# Side-chain changes in a minibinder against calponin/transgelin

Target, calponin/transgelin from Protostomia: MQPRNKQQEQEVLDWIAGVLGEKLPPGAYEDVLKDGVVLCKLANKLAPGSIKKIQERGTNFQLMENVQRFQAAIKKYGVPEEEIFQTADLFERRNIPQVTLCLYSLGRIHSSYLSNSVNLVG

Starting minibinder, 75 residues: SREERRRFLERQLEELYRGYSRRERPLLRRMRFLSRKGGKEAEKAFEEVYKAFAKLEATHRIQRRKIYRELRALD

Modelled complex:
Amino acid sequence: MQPRNKQQEQEVLDWIAGVLGEKLPPGAYEDVLKDGVVLCKLANKLAPGSIKKIQERGTNFQLMENVQRFQAAIKKYGVPEEEIFQTADLFERRNIPQVTLCLYSLGRIHSSYLSNSVNLVG
Amino acid sequence: SREERRRFLERQLEELYRGYSRRERPLLRRMRFLSRKGGKEAEKAFEEVYKAFAKLEATHRIQRRKIYRELRALD
């Protein structure tokens, strides 16, 4: 298990805030991400329409559903499944470094689409 | 051959995902039902189902990583 890297966590949060064009909720890195709302908004910004319903409030299960919808959306977007964090990695804080690696992978995939879109006009 | 081994591993991966989906679905359905019902008994039952779900996820990751490791070794 990799140790947590606070610089990488802040870089991820800064990237997400930039993509969303808004400030993120206050709190610790894992608490900002835990309810899945920020993550689902991110997925919708990267691929509009990929998540039809985001539970901004609700039971722990409804918030867990947000995280699962995010996982499915980024898998379809192109993140390799072995790089996608599992629900318990975030919800129970079992492997926060895996959450961060997943979000870096998502950022790489997004960046490659931007480059390829410019080059694929024909 | 390497291509035959790759096809075998890819089929094993497909079967793994199918089995996971089959086991995951009733756990998610039950968690959704229990979360809507509410109350101390439902919350206790929810925690039991969530433990089973978390174990299913962890087992799936271990099994999936084994197959991917073998696939990567063929490259």

Two binder helices lay across a site of mixed chemistry. At one end, target Phe61 and Met64 formed a hydrophobic patch, covered by binder Met31, Arg32 and Ser35 from helix 1 and Phe46 and Tyr50 from helix 2. In the middle, binder Glu57 hydrogen-bonded to the target segment from Gln86 to Ala88. At the other end, binder Tyr17 and Arg64 met target Glu81.

All structures and outcomes here were computed, not measured. Each variant was compared with the reference, the best design up to that point.

## Leu28Phe and Phe46Glu

Leu28Phe with Phe46Glu weakened predicted binding. Binder Leu28 had only grazed the target, whereas Phe46 had rested against target Phe61. The variant could not be placed reliably, so its contacts were unknown. A carboxylate is costly to strip of water, however, and probably made a poor substitute for a ring beside the hydrophobic patch.

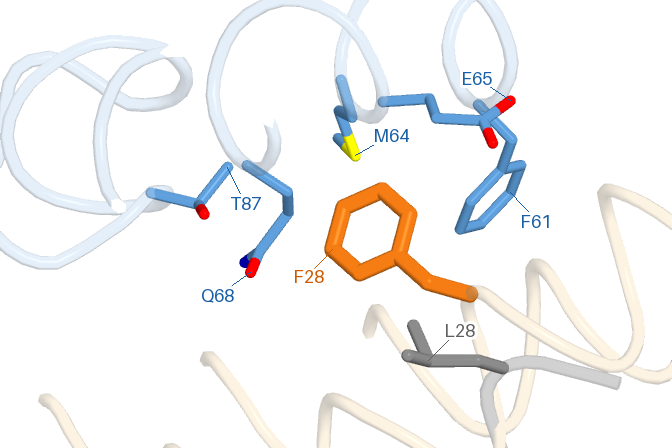
Leu28Phe near target Phe61, Met64 and Gln68, with the old side chain gray, the new one orange and target residues blue. Only one of the repeated predictions is pictured each time, with dashes for its possible hydrogen bonds; a bond that most other predictions lack is treated as absent in the text.

## Arg32Gly and Arg61Ala

Predicted binding was also weaker with Arg32Gly and Arg61Ala. Each binder arginine had done two jobs: Arg32 packed against target Phe61 and paired with Glu65, while Arg61 packed against target Gln86 and paired with Asp89. No dependable binding geometry emerged, but neither small replacement could have supplied a salt bridge. The starting design remained the reference.

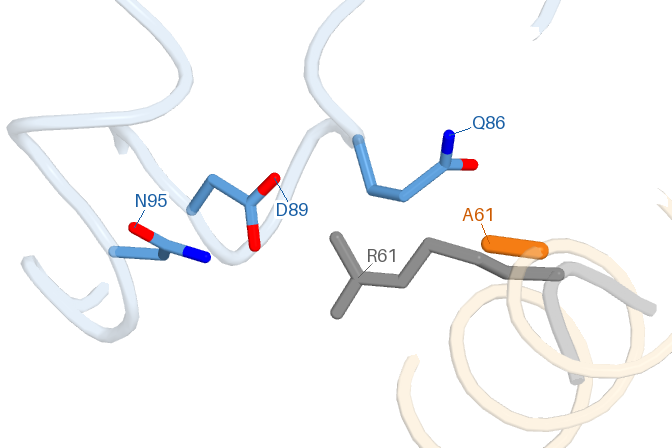
Arg61Ala beside target Gln86, Asp89 and Asn95.

## Arg23Lys and Ala58Leu

Arg23Lys with Ala58Leu strengthened predicted binding, and both changes were carried forward. Binder position 23 made no lasting target contact with either side chain. On helix 2, Ala58 had scarcely reached target Gln86, but the longer leucine lay against target Arg94.

Binder Phe53 also gained contact with target Met64, and binder Ala54 a backbone hydrogen bond to target Arg94. These additions may have outweighed a new approach between the positive charges of binder Arg61 and target Arg94. Neither change was tested alone.

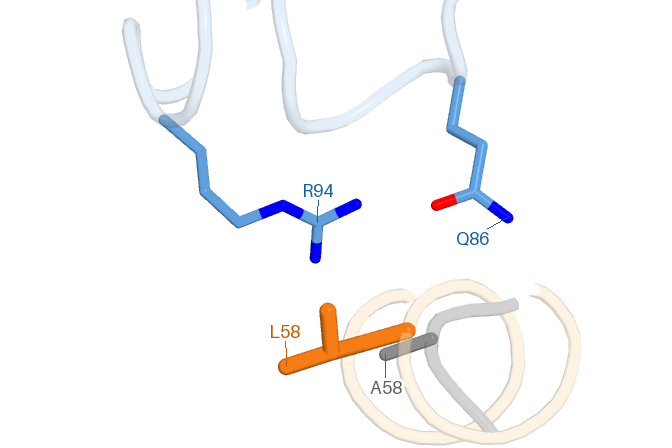
Ala58Leu with target Gln86 and Arg94.

## Leu58Asn and Arg65Gln

The variant carrying Leu58Asn and Arg65Gln was predicted to bind more weakly than the new reference. In that reference, binder Leu58 touched target Arg94, and binder Arg65 formed a salt bridge with target Glu82 and a hydrogen bond with target Gln98. The variant's placement was uncertain; losing the nonpolar surface, the charge or both could explain the decline.

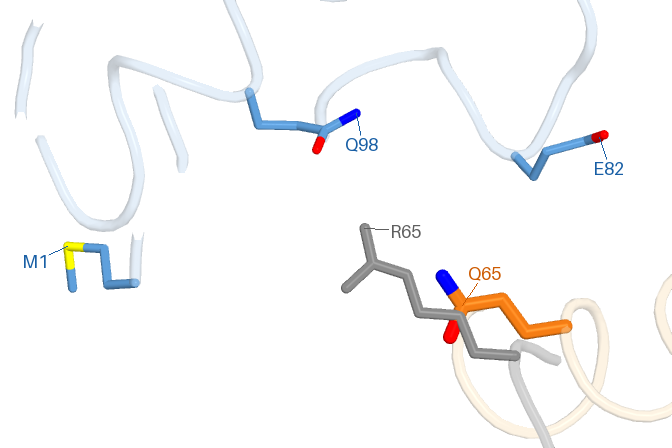
Arg65Gln near target Glu82 and Gln98.

## Glu57Thr and Arg61Gly

Glu57Thr and Arg61Gly made predicted binding much weaker. Binder Glu57, midway along helix 2, had hydrogen-bonded to target Gln86 and Thr87 and to the backbone of Thr87 and Ala88. A carboxylate suits the exposed backbone amides at the start of a helix, and threonine is both shorter and uncharged. Glycine also removed the salt bridge to target Asp89 and may have loosened the binder helix. No clear arrangement of the complex was found.

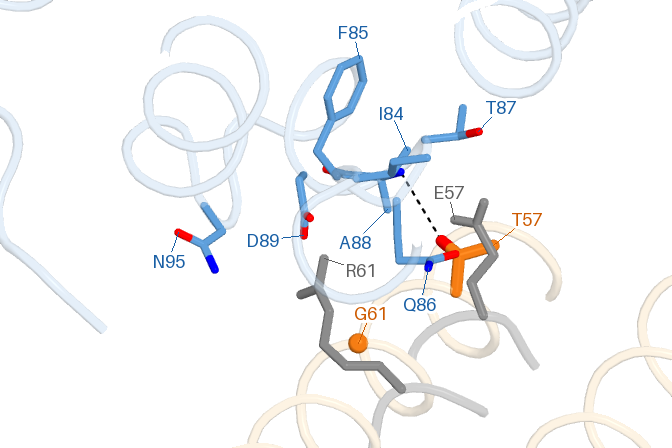
Glu57Thr and Arg61Gly opposite target Gln86, Thr87, Ala88 and Asp89.

## Glu57Thr and Arg61Leu

Pairing Glu57Thr with Arg61Leu likewise gave far weaker predicted binding and no settled geometry. Leucine favors helices, so glycine's flexibility was unlikely to be the whole explanation for the previous result. Both variants lacked the binder's Glu57 carboxylate and the positive charge facing target Asp89.

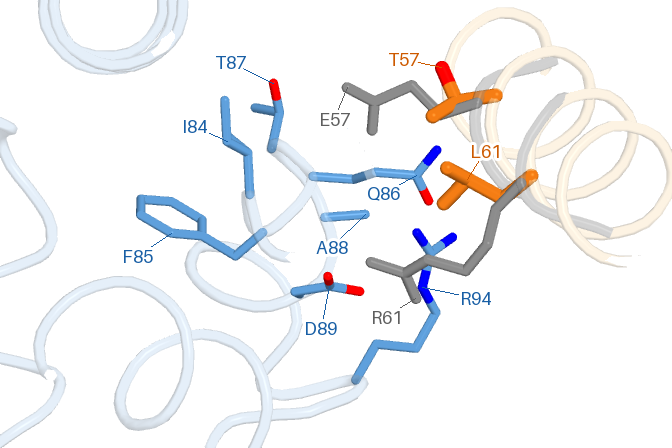
Arg61Leu and Glu57Thr, overlaid on the earlier design's pose, near target Gln86, Thr87 and Asp89.

## Met31Val and Glu57Met

With Met31Val and Glu57Met, predicted binding weakened sharply. Binder Met31 had touched target Phe61 and Met64, which the shorter valine might not reach. Methionine at binder position 57 offered roughly glutamate's length without its hydrogen bonding. These remained inferences, because the variant had no trustworthy position on the target.

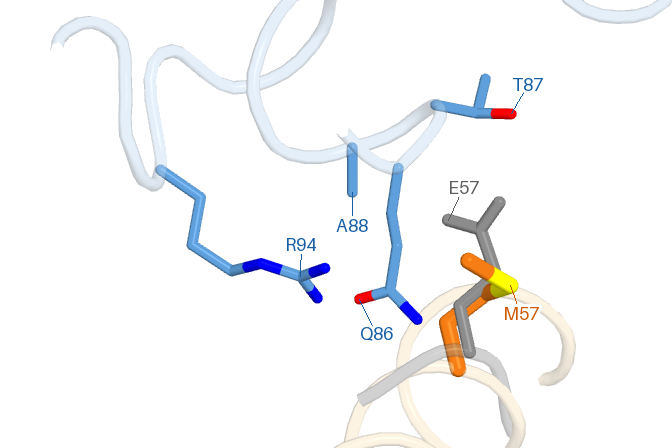
Glu57Met, superimposed on the earlier design's pose, beside target Gln86, Thr87 and Ala88.

## Arg32Asn and Tyr50Trp

Much weaker predicted binding followed Arg32Asn and Tyr50Trp. Binder Tyr50 had bridged two kinds of surface, packing against target Met64 and Glu92 while hydrogen-bonding to the latter. Tryptophan is bulkier and places its donor differently, so it may not have fitted. Asparagine also gave up the charge that paired with target Glu65. The new contacts could not be established.

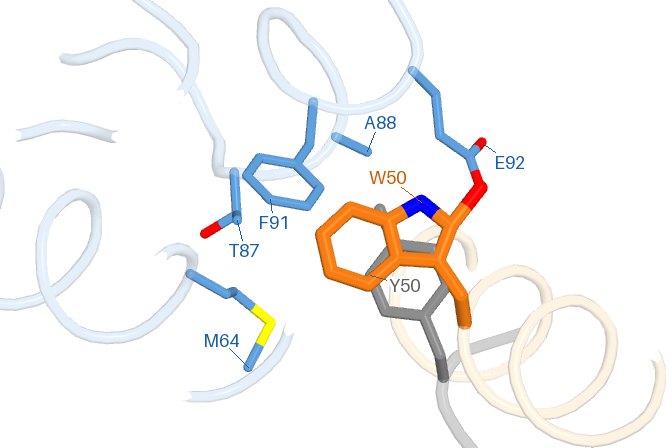
Tyr50Trp among target Met64, Phe91 and Glu92.

## Met31Val, Tyr50Lys, Glu57Gln and Arg65Tyr

Together, Met31Val, Tyr50Lys, Glu57Gln and Arg65Tyr left predicted binding far weaker, with no convincing complex. The replaced residues had engaged the target's hydrophobic patch, central segment and Glu82. Glutamine preserves glutamate's shape without its charge, but so broad a disturbance could not reveal whether that charge mattered.

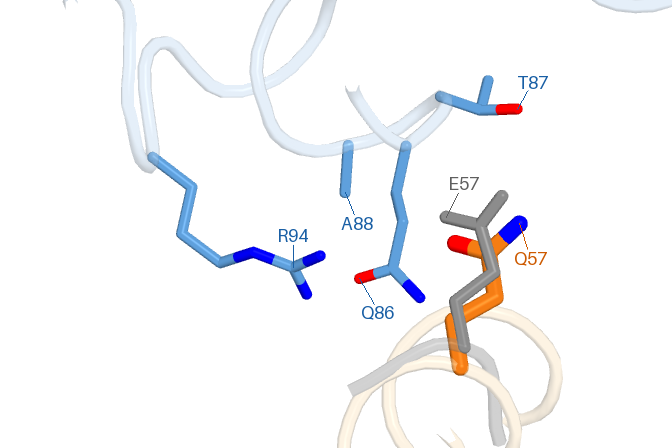
Glu57Gln, laid onto the earlier design's pose, with target Gln86, Thr87 and Ala88.

## Arg32Lys, Phe53Tyr, Ala54Met and Arg65Leu

Predicted binding was much weaker after Arg32Lys, Phe53Tyr, Ala54Met and Arg65Leu. Binder Phe53 had lain against target Met64 and Thr87, and binder Ala54 close to target Arg94. An added hydroxyl and a long methionine might have crowded this region, while leucine could not pair with target Glu82. Lysine conserved the charge facing target Glu65. Without a reliable structure, the cause stayed open.

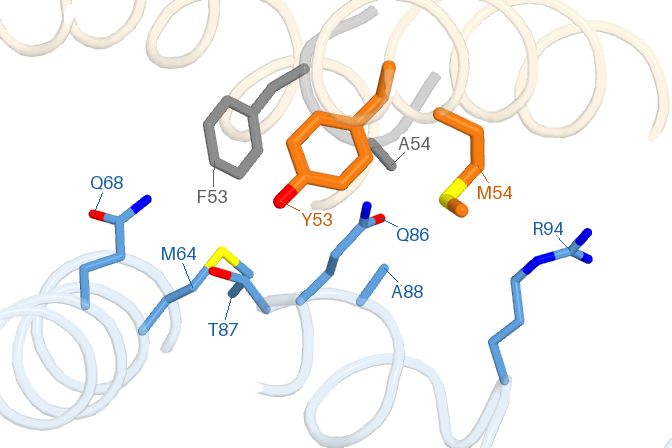
Phe53Tyr and Ala54Met near target Met64, Thr87, Ala88 and Arg94.

## Tyr50Glu and Arg65Leu

Tyr50Glu with Arg65Leu greatly weakened predicted binding. The first change put an acid where tyrosine had hydrogen-bonded to target Glu92, and the second removed a positive partner for target Glu82. Poorer charge complementarity was plausible, although the binder's position was unresolved. The reference still carried only Arg23Lys and Ala58Leu.

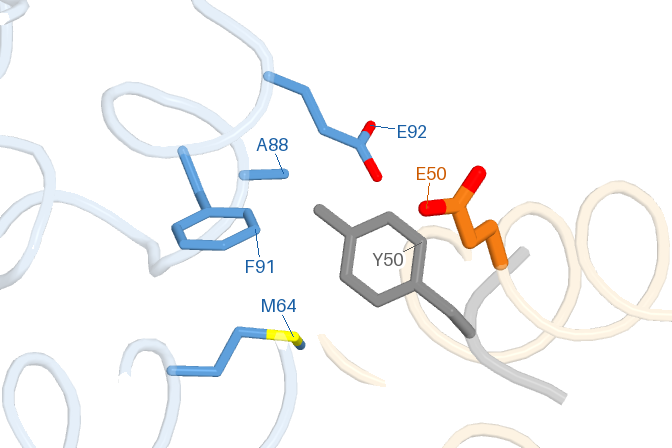
Tyr50Glu beside target Met64, Phe91 and Glu92.

## Phe46Tyr

Phe46Tyr alone gave stronger predicted binding and entered the reference. The ring on binder helix 2 still rested against target Phe61, and the tyrosine added a hydrogen bond to that residue's backbone. Here the gain belonged to a single change. The extra bond was a reasonable explanation, though it did not persist in later references.

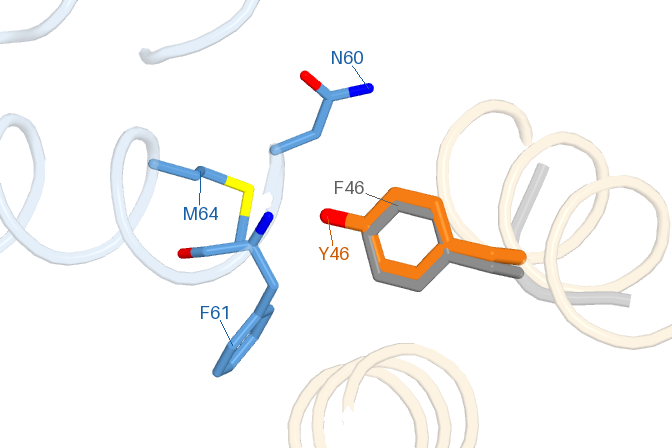
Phe46Tyr with target Asn60, Phe61 and Met64.

## Glu24Lys and Ser35Asp

Predicted binding grew stronger with Glu24Lys and Ser35Asp, and both were kept. On binder helix 1, Glu24 had only brushed target Gln68, whereas lysine hydrogen-bonded to it. Binder Asp35 preserved serine's contact with target Phe61 and added packing and a hydrogen bond with target Thr59, a suitable partner for a carboxylate.

Elsewhere, binder Tyr17, His60 and Tyr68 gained contacts with target Lys75, Glu81 and Glu82, respectively, and binder Arg61 no longer sat close to target Arg94. Hydrogen bonds from binder Tyr17 to target Glu81 and from binder Glu57 to target Ala88 were lost. The benefit may therefore have been spread across the interface.

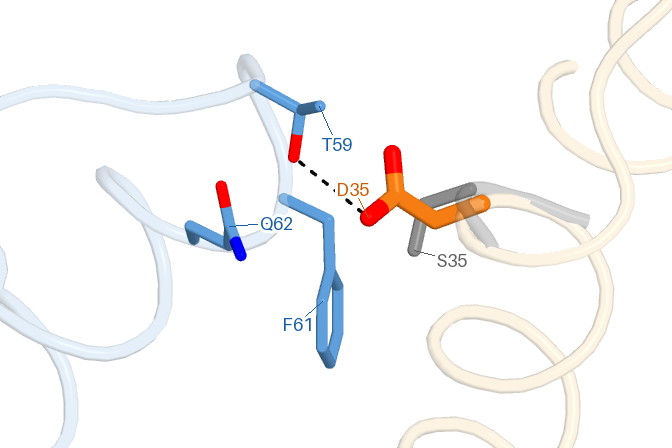
Ser35Asp near target Thr59, Phe61 and Gln62.

## Leu28Arg, Tyr46Arg, Glu57Ser and Arg61Val

The combination of Leu28Arg, Tyr46Arg, Glu57Ser and Arg61Val was predicted to bind far more weakly and was discarded. The new arginines introduced charge where uncharged residues had bordered target Phe61. Serine probably fell short of target Thr87, and valine could not pair with target Asp89. No well-defined complex was available to distinguish these effects.

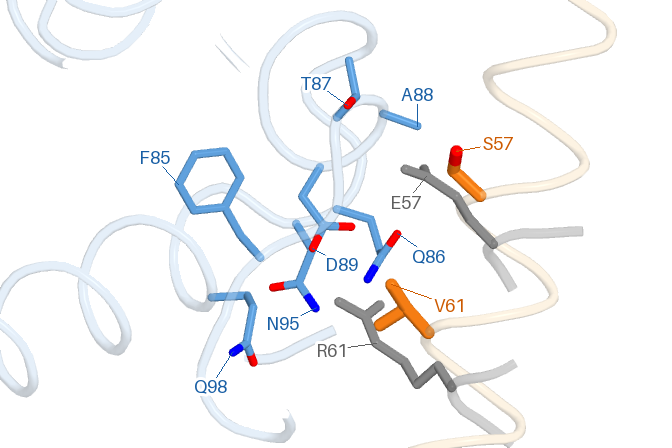
Glu57Ser and Arg61Val opposite target Gln86, Thr87 and Asp89.

## Arg32Lys, Ala54Val, His60Tyr and Arg64Gln

Arg32Lys, Ala54Val, His60Tyr and Arg64Gln produced stronger predicted binding, and this variant became the reference. Binder Lys32 retained arginine's contacts with target Phe61 and Glu65. Binder Val54 packed against target Ala88, where alanine had merely skimmed target Glu92. Binder Tyr60 kept histidine's hydrogen bond to target Glu81 and added packing. Binder Gln64 replaced a salt bridge to that glutamate with a hydrogen bond and touched target Glu82.

Binder Arg61 meanwhile exchanged its hydrogen bond to target Gln86 and salt bridge with Asp89 for a hydrogen bond to the target's Ile84 backbone. Closer packing may have compensated for the lost salt bridges, but no single change could be credited.

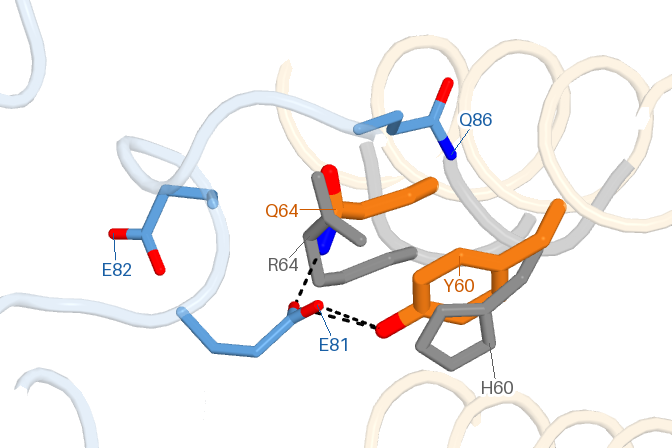
Arg64Gln and His60Tyr with target Glu81, Glu82 and Gln86.

## Met31Val and Glu57Tyr

Met31Val with Glu57Tyr made predicted binding much weaker, leaving the reference unchanged. Valine shortened the side chain facing target Phe61 and Met64, and a bulky phenol was unlikely to reproduce glutamate's bonds to target Thr87 and Ala88. The variant's placement remained in doubt.

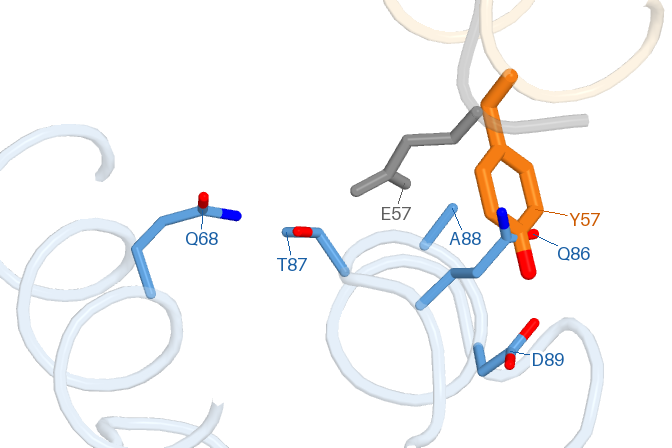
Glu57Tyr, overlaid on the earlier design's pose, near target Gln86, Thr87 and Ala88.

## The resulting design

The best design combined Arg23Lys, Glu24Lys, Arg32Lys, Ser35Asp, Phe46Tyr, Ala54Val, Ala58Leu, His60Tyr and Arg64Gln. Its interface was modelled with confidence, and its predicted binding was far stronger than that of the starting design.

Final sequence: SREERRRFLERQLEELYRGYSRKKRPLLRRMKFLDRKGGKEAEKAYEEVYKAFVKLELTYRIQQRKIYRELRALD

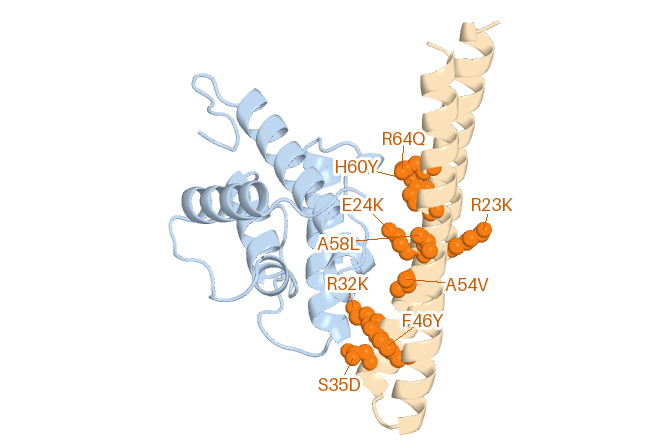
The final complex, with the target pale blue, the binder pale orange and side chains that differ from the start as orange spheres.

## What the target wants from a binder

Around target Phe61 and Met64, the predictions favored nonpolar and aromatic cover from binder Met31, Tyr46 and Tyr50. At the rim, they favored polar partners: lysine or arginine at binder position 32 for target Glu65, and binder Asp35 for target Thr59.

In the center, they favored binder Glu57 against the backbone of target Thr87 and Ala88, flanked by binder Phe53, Val54 and Arg61. Near target Glu81, Glu82 and Gln98, they favored the hydrogen-bond donors Tyr60, Gln64, Arg65 and Tyr68 on the binder.

They argued against replacing binder Glu57 or Tyr50, shortening Met31, placing a charge at position 46, or removing Arg61 or Arg65. Each of these came with other changes, so the individual costs remained uncertain. The most repeated warning concerned Glu57: every variant without it had much weaker predicted binding.